Biochemist: The target is a DUF4468 domain-containing protein from Flavobacteriales.

Target sequence: MGTKIKQGIYLLIVLLIYSKTIAQNKVAEIKKYAFNKCISYNYQKIDSTFYKNYKDASGVQISVNGNFIEDDILKNKIIDFTINVTGLYYSLQNNLHFETGDKNIIFCNCFDFYESAELEKFIKKLLKK

Starting minibinder: GSLSKEEKEELQKFYIILYHRLRNAKRAVEALIAATGDEEDKEELEEIVAFIKELMAEALRIIFKLYDEIIEMD

Predicted complex (target, then binder):
Amino acid sequence: MGTKIKQGIYLLIVLLIYSKTIAQNKVAEIKKYAFNKCISYNYQKIDSTFYKNYKDASGVQISVNGNFIEDDILKNKIIDFTINVTGLYYSLQNNLHFETGDKNIIFCNCFDFYESAELEKFIKKLLKK
Amino acid sequence: GSLSKEEKEELQKFYIILYHRLRNAKRAVEALIAATGDEEDKEELEEIVAFIKELMAEALRIIFKLYDEIIEMD
Repeated sequence: MGTKIKQGIYLLIVLLIYSKTIAQNKVAEIKKYAFNKCISYNYQKIDSTFYKNYKDASGVQISVNGNFIEDDILKNKIIDFTINVTGLYYSLQNNLHFETGDKNIIFCNCFDFYESAELEKFIKKLLKK
Repeated sequence: GSLSKEEKEELQKFYIILYHRLRNAKRAVEALIAATGDEEDKEELEEIVAFIKELMAEALRIIFKLYDEIIEMD
């Protein structure tokens, strides 16, 4: 491959990196983003220092894996929906299975939210626009 | 001077976006490799893929270094 072709490929790569394109996030990627927000919001309501104390980088890793939303308008709509649906999970008194009543099941509730048709329908409706 | 927490968060966001765009560029070059019949051209394209992978690894290092710095500021 000649020098001009190599230079052209480098230019194409630079243009792909710096171009503002409409990112098409997959439904599955946005669901994982919403799941992470459900988890982090509710656990931080219990203990605002949780992630600092345990150095849990799961939220950053999920973003690296592809569950990152570049469009701030779309991102905020997902965050708002997630908090509106799940934002009291940290405070739910679910005592049917626990003798003391001081247990939470945030992870299970957030996982049910991740799997829910409600979340999927919301995301699909949002992306059609 | 040291960067504020907010400035580090914005810088981390930049490197995450860069990482994803580098991965897209890598996939585009990989598609060119699959469509190329000339073995010399394939070798040159594979060198470009290797270079993009090095940039992706450096971006990851910076992303997680910034995470470490950000959580210590809480």

Structural biologist: All structures and outcomes here are computed predictions, judged at the interface rather than measured.

Biochemist: The first candidate swaps I16S and H20I in the binder's first helix. What happens?

Structural biologist: Ile16 rests against target Ser63 and Phe68, while His20 hydrogen-bonds to the Ser63 backbone and touches Val64 and Gly66. The candidate scores below its parent, the best design so far. Both new residues reach only Phe68. Serine offers less nonpolar surface and isoleucine's side chain cannot hydrogen-bond, so either could be responsible.

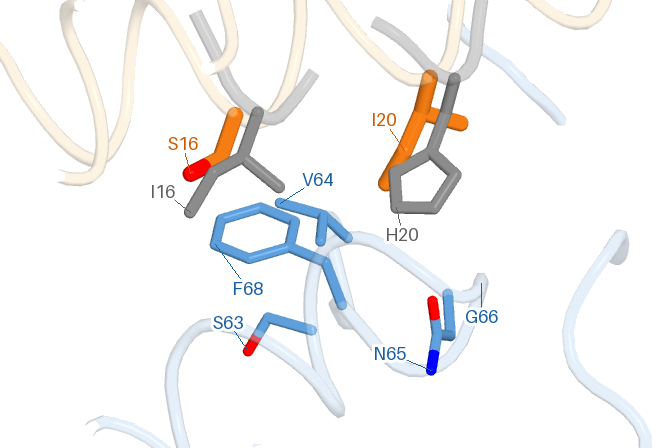
H20I and I16S near target Ser63, Gly66 and Phe68, with old side chains gray, new ones orange and target residues blue. Throughout, dashed lines are the polar contacts of just the one model drawn; some don't hold up in repeat predictions, and the text doesn't count them.

Biochemist: What about I16Q with R23F, on the same helix?

Structural biologist: Ile16 contacts target Ser63 and Phe68, and Arg23 grazes Val64, Asn65 and Gly66. Predicted binding is reduced. The binder has no reliable placement, so contacts cannot explain the loss.

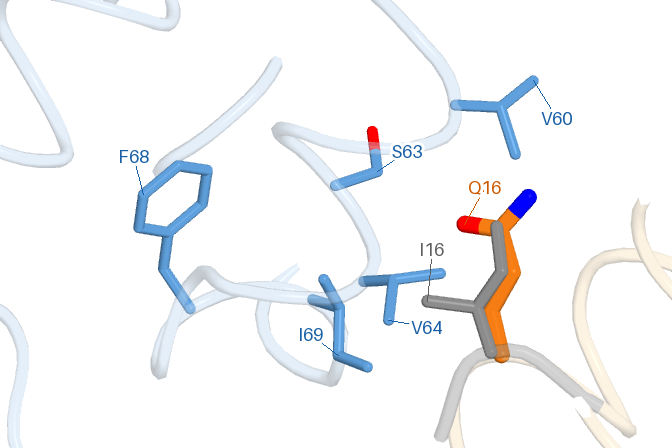
I16Q beside target Ser63, Val64 and Phe68.

Biochemist: And H20N with F64L, one in each helix?

Structural biologist: His20 bonds to the target's Ser63 backbone, and Phe64 covers target Ala57, Val60 and Gln61. This pair is predicted to boost binding and becomes the parent. Asn20 hydrogen-bonds to the backbones of both Ser63 and Gly66, whereas Leu64 only brushes Val60 and binder Leu60 loses target Val64. The compact amide's fit to the backbone is the likelier benefit, though neither swap appears alone.

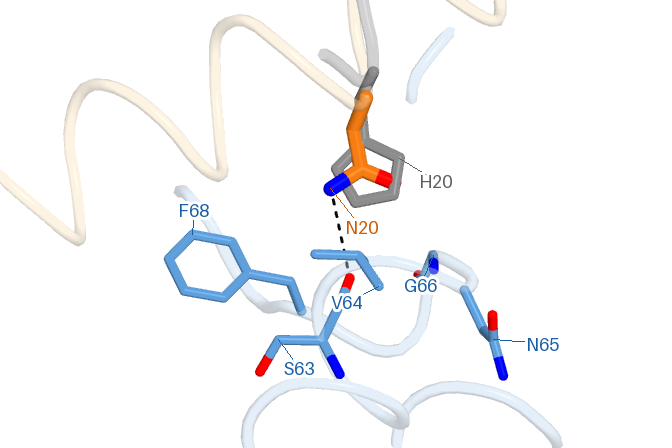
H20N beside target Ser63 and Gly66.

Biochemist: Suppose the first helix takes I16Y, Y19W and L22K.

Structural biologist: Ile16 lies against target Ser63 and Phe68, Tyr19 meets Val64, and Leu22 has no regular partner. The result is expected to be a much weaker binder. Its position is uncertain; two larger rings might crowd the interface, but that is conjecture.

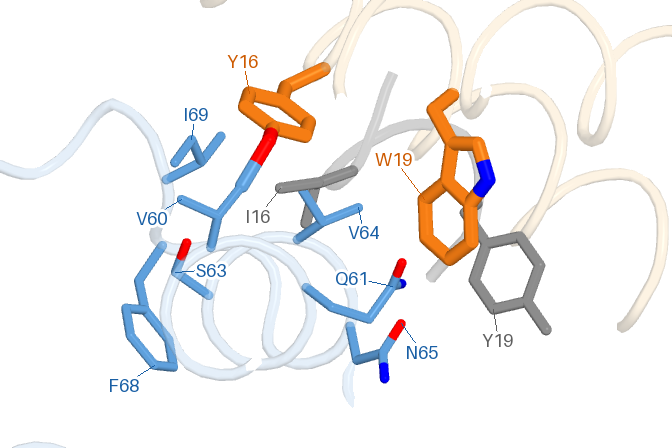
I16Y and Y19W near target Ser63, Val64 and Phe68.

Biochemist: How do I16T and I71K fare?

Structural biologist: Ile16 has its Ser63 and Phe68 contacts, and Ile71, in the second helix, touches target Lys52. This scores far below the parent. The binder shifts: Thr16 meets target Val64 and Asn67, Lys71 has no lasting contact, and binder Lys13 and Ile17 leave Phe68. Disturbed packing around Phe68 may matter, as may placing a lysine near Lys52.

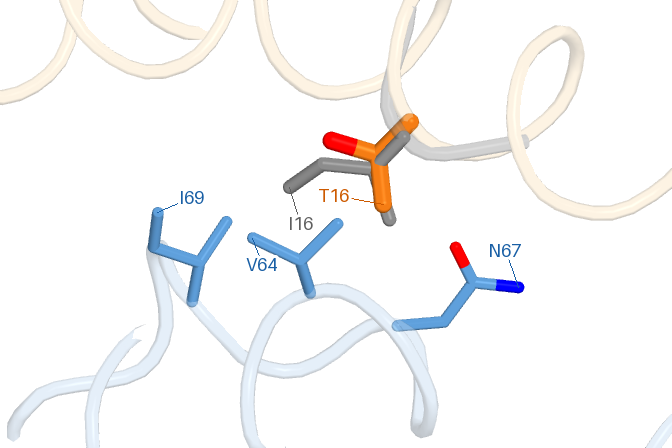
I16T with target Val64, Asn67 and Ile69, the old binder overlaid on the new pose.

Biochemist: Next is I16V, with E44D and I63D in the second helix.

Structural biologist: Ile16 leans on target Ser63 and Phe68, Ile63 on Val64, and Glu44 on nothing consistently. Predicted binding is sharply reduced, with no dependable pose to inspect. A carboxylate against nonpolar Val64 is one plausible cost.

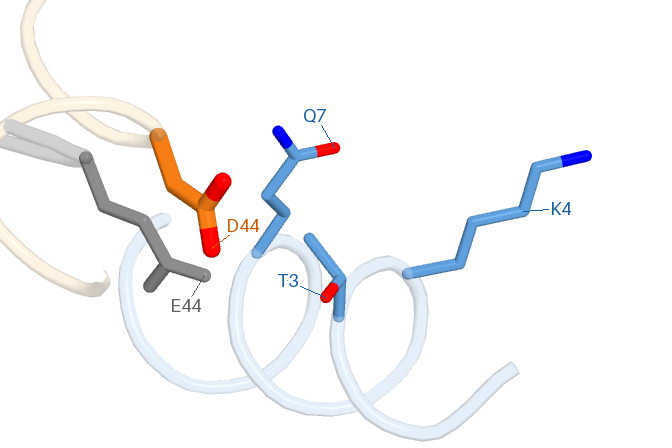
E44D near target Thr3, Lys4 and Gln7.

Biochemist: What of R23P, Y67L and, at the binder's tail, D74T?

Structural biologist: Arg23 bonds to the target's Val64 backbone and touches Asn65. Tyr67, in the second helix, bonds to the Asp56 backbone and covers Ala57 and Val60, while Asp74 skims Ser48. The trio is predicted to diminish binding greatly. Docking is uncertain, though proline could disrupt the first helix and leucine offers less surface than a ring.

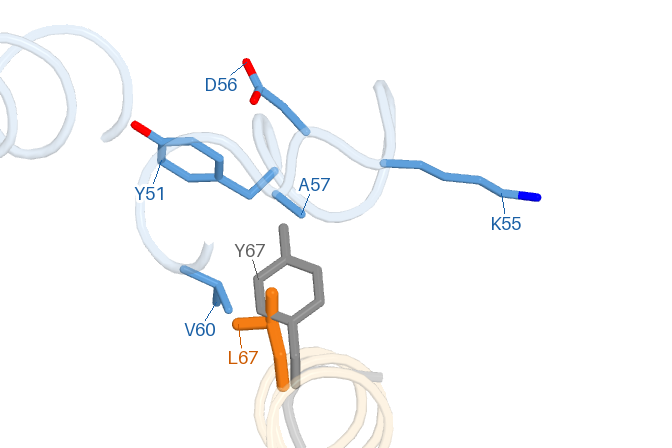
Y67L near target Asp56, Ala57 and Val60, overlaid on the parent's pose.

Biochemist: And R21H and A25V in the first helix, plus E44L?

Structural biologist: Arg21 touches target Lys20 and forms a salt bridge with Glu70. Ala25 grazes Leu16, and Glu44 lacks a stable partner. The candidate scores below the parent. In a shifted pose, His21 hydrogen-bonds to target Tyr18, Val25 rests against that ring, and Leu44 stays unengaged. These contacts may not repay the lost salt bridge.

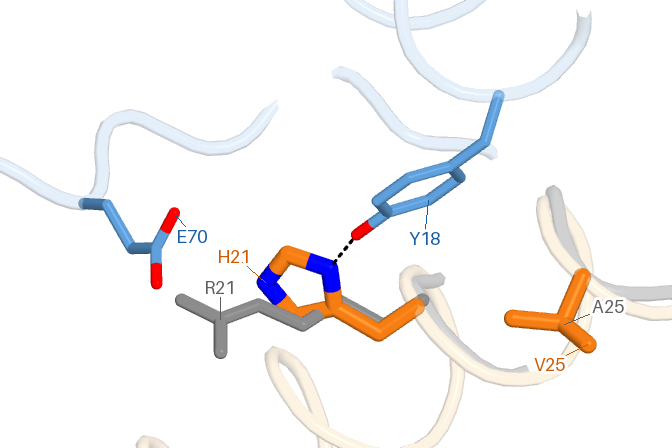
R21H and A25V with target Tyr18 and Glu70, the old binder overlaid on the new pose.

Biochemist: What do I16Q, N20D and L22Y do?

Structural biologist: Ile16 adjoins target Ser63 and Phe68, Asn20 bonds to the Ser63 and Gly66 backbones, and Leu22 holds no firm contact. A much weaker binder is expected. No trustworthy pose shows why, although aspartate cannot donate hydrogen bonds as asparagine's amide does.

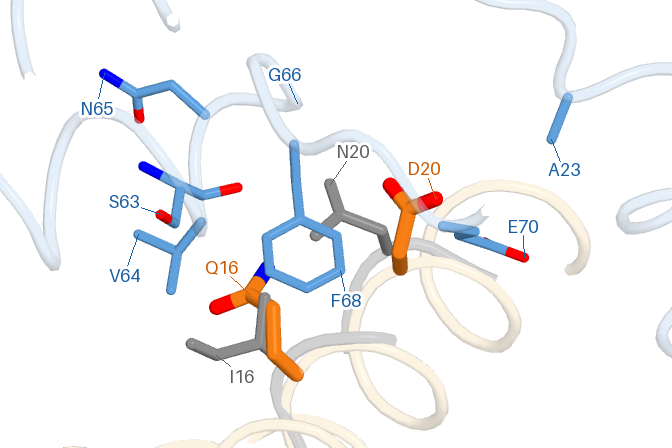
I16Q and N20D near target Ser63, Gly66 and Phe68, overlaid on the parent's pose.

Biochemist: Consider K13R, I16L and Y19E, all in the first helix.

Structural biologist: Lys13 touches target Phe68 and pairs with Asp72, close to the like-charged Lys75. Ile16 meets Ser63 and Phe68, and Tyr19 meets Val64. Predicted binding is heavily reduced. The arrangement is unresolved, but glutamate beside Val64 is a chemical suspect.

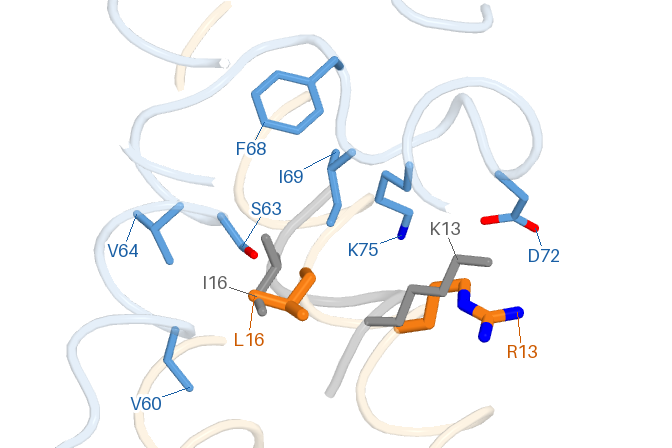
K13R and I16L near target Ser63, Phe68 and Asp72.

Biochemist: How about K13L, with E40D in the second helix?

Structural biologist: Lys13 has that Phe68 contact and Asp72 salt bridge, while Glu40 has no steady partner. Predicted binding is essentially unchanged, so the parent stays. Leu13 keeps Phe68, Asp40 remains free, and binder Asn20 moves its backbone bonding to target Val64. Losing the bridge may be offset by relieving repulsion from Lys75.

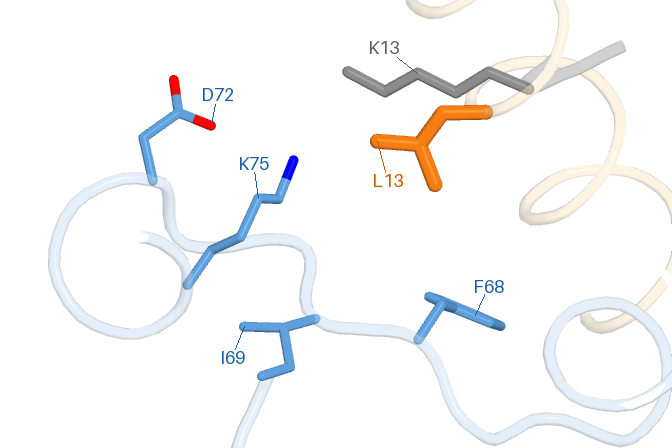
K13L beside target Phe68, Asp72 and Lys75.

Biochemist: And I16K, A25E and I52T?

Structural biologist: Ile16 sits against target Ser63 and Phe68, Ala25 skims Leu16, and Ile52, in the second helix, is unengaged. This scores far below the parent. The binder moves, bringing Lys16 to target Val64 and Ile69 and Glu25 to Tyr18, with Thr52 still free. Binder Lys13 and Ile17 again leave Phe68, suggesting that this packing matters.

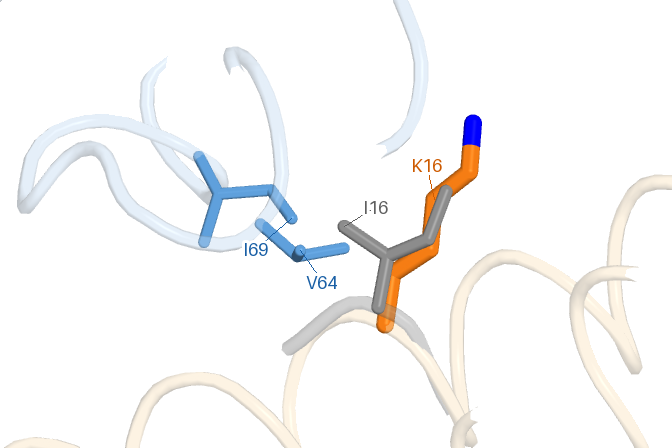
I16K with target Val64 and Ile69, the old binder overlaid on the new pose.

Biochemist: What comes of L64F, Y67F and D74Q, toward the binder's C-terminus?

Structural biologist: Leu64 just reaches target Val60, Tyr67 bonds to the Asp56 backbone and covers Ala57 and Val60, and Asp74 brushes Ser48. Predicted binding is improved, making this the parent. The restored Phe64 spans target Ala57, Val60 and Val64, and Phe67 lies across Lys55, Asp56, Ala57 and Val60. Gln74 lightly touches Ser48, Tyr51 and Lys52. Broader aromatic packing probably outweighs the lost hydrogen bond, though the swaps' contributions cannot be separated.

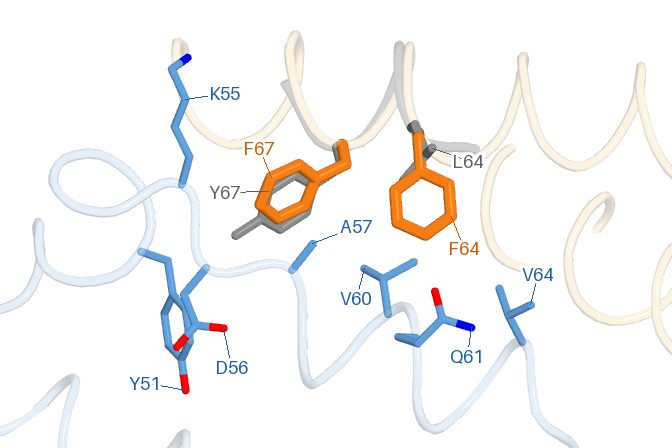
Y67F and L64F near target Lys55, Ala57, Val60 and Val64.

Biochemist: What happens with F67S and I71V?

Structural biologist: Phe67 covers target Lys55, Asp56, Ala57 and Val60, and Ile71 contacts Lys52 and Lys55. The pair is predicted to diminish binding. Ser67 scarcely reaches Ala57 and Val60, while Val71 keeps only Lys52. Removing the ring probably leaves that patch poorly covered.

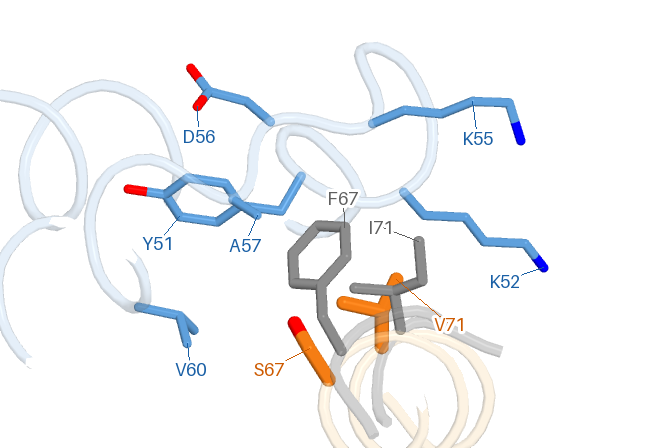
F67S and I71V near target Lys52, Lys55, Ala57 and Val60.

Biochemist: And I71V with V29N, in the first helix?

Structural biologist: Ile71 meets target Lys52 and Lys55, and Val29 grazes Leu15. This scores about level with the parent, which is retained. Val71 touches target Tyr51 and Lys52, and Asn29 makes no lasting contact. Valine seems tolerated at 71, pointing to F67S as the previous candidate's problem.

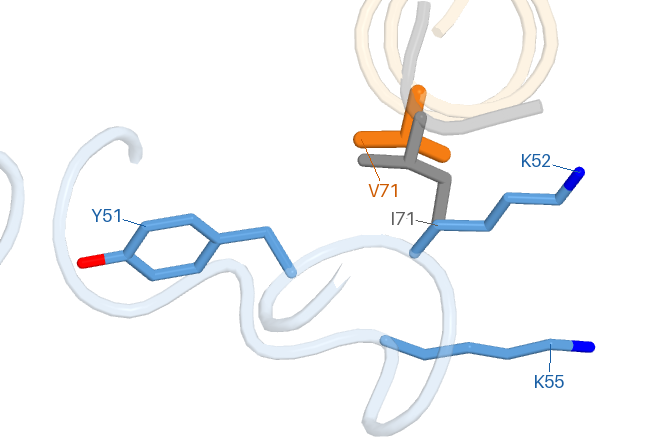
I71V beside target Tyr51, Lys52 and Lys55.

Biochemist: What about I16F, R23H and E40W?

Structural biologist: Ile16 contacts target Ser63 and Phe68, Arg23 bonds to the Val64 and Asn65 backbones, and Glu40 brushes Lys4. This is expected to be a far weaker binder. Phe16 adds target Val60, but neither His23 nor Trp40 engages. Binder Asn20 trades its backbone bonds for one to Glu70, and Ile63 loses Val64. Extra packing at 16 apparently cannot cover those losses.

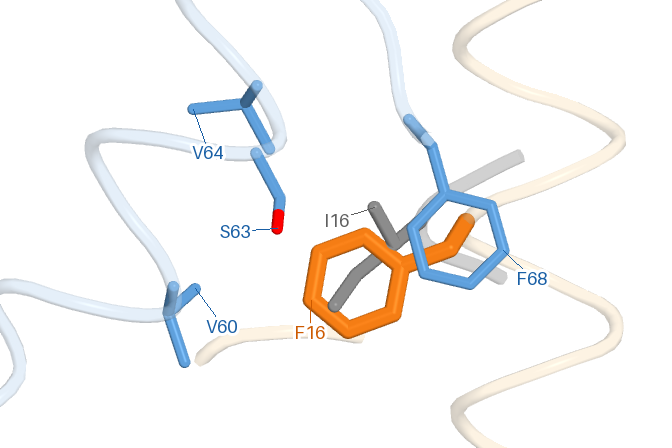
I16F among target Val60, Ser63, Val64 and Phe68.

Biochemist: How does K13L do alongside I63F?

Structural biologist: Lys13 pairs with target Asp72 near Lys75, and Ile63 rests on Val64. The candidate scores far below the parent and has no convincing pose. Since K13L is tolerated in an earlier parent, suspicion falls on Phe63, perhaps too bulky here.

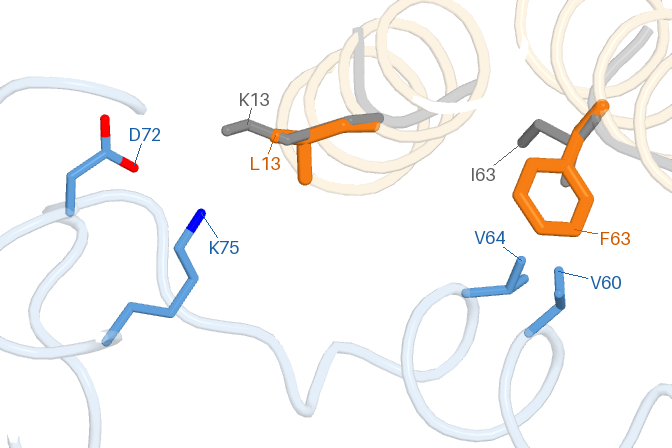
I63F and K13L near target Val64 and Asp72, overlaid on the parent's pose.

Biochemist: And I16R and N20Q, with E72A in the second helix?

Structural biologist: Ile16 touches target Ser63 and Phe68. Asn20 also touches Phe68 and bonds to the Ser63 and Gly66 backbones, while Glu72 forms a salt bridge with Lys52. Predicted binding is greatly reduced. The binder shifts, Arg16 keeps only Phe68, Gln20 stays by that ring but bonds to Glu70, and Ala72 merely grazes Lys52. The longer amide may fit the backbone poorly, and losing the bridge could add to the cost.

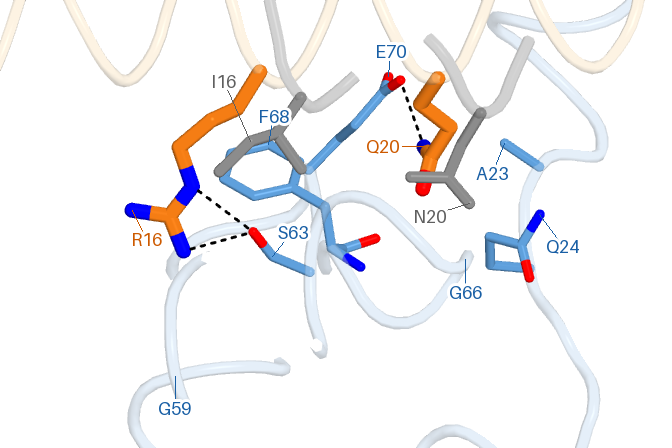
N20Q and I16R near target Ser63, Gly66, Phe68 and Glu70.

Biochemist: Which design is best overall?

Structural biologist: The one carrying H20N, Y67F and D74Q, with Phe64 restored. It scores far above the start, and its interface is confidently predicted.

Best sequence: GSLSKEEKEELQKFYIILYNRLRNAKRAVEALIAATGDEEDKEELEEIVAFIKELMAEALRIIFKLFDEIIEMQ

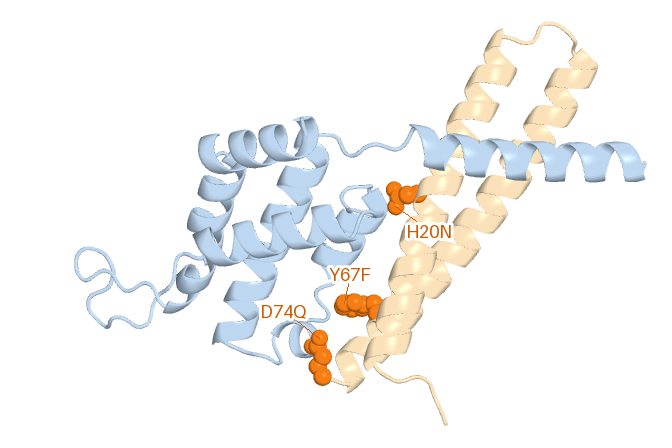
The final complex, with target pale blue, binder pale orange and side chains differing from the start as orange spheres.

Biochemist: So what does this target want from a binder?

Structural biologist: On the binder's first helix, the predictions favor Ile16 and Ile17 against target Phe68, and a short, neutral amide at 20 for the Ser63 and Gly66 backbones. Every candidate replacing Ile16 scores lower, though each carries other swaps. Arg23 adds backbone bonds, and Arg21 pairs with target Glu70.

On the second helix, they favor Phe64 and Phe67 over target Ala57 and Val60, Ile63 against Val64, and an acid at 72 for Lys52. Binder positions 13, 29 and 71 appear more forgiving. The predictions argue against charge or extra bulk at 19 and 63, proline at 23, a small polar residue at 67, and swaps that pull the first helix off target Phe68.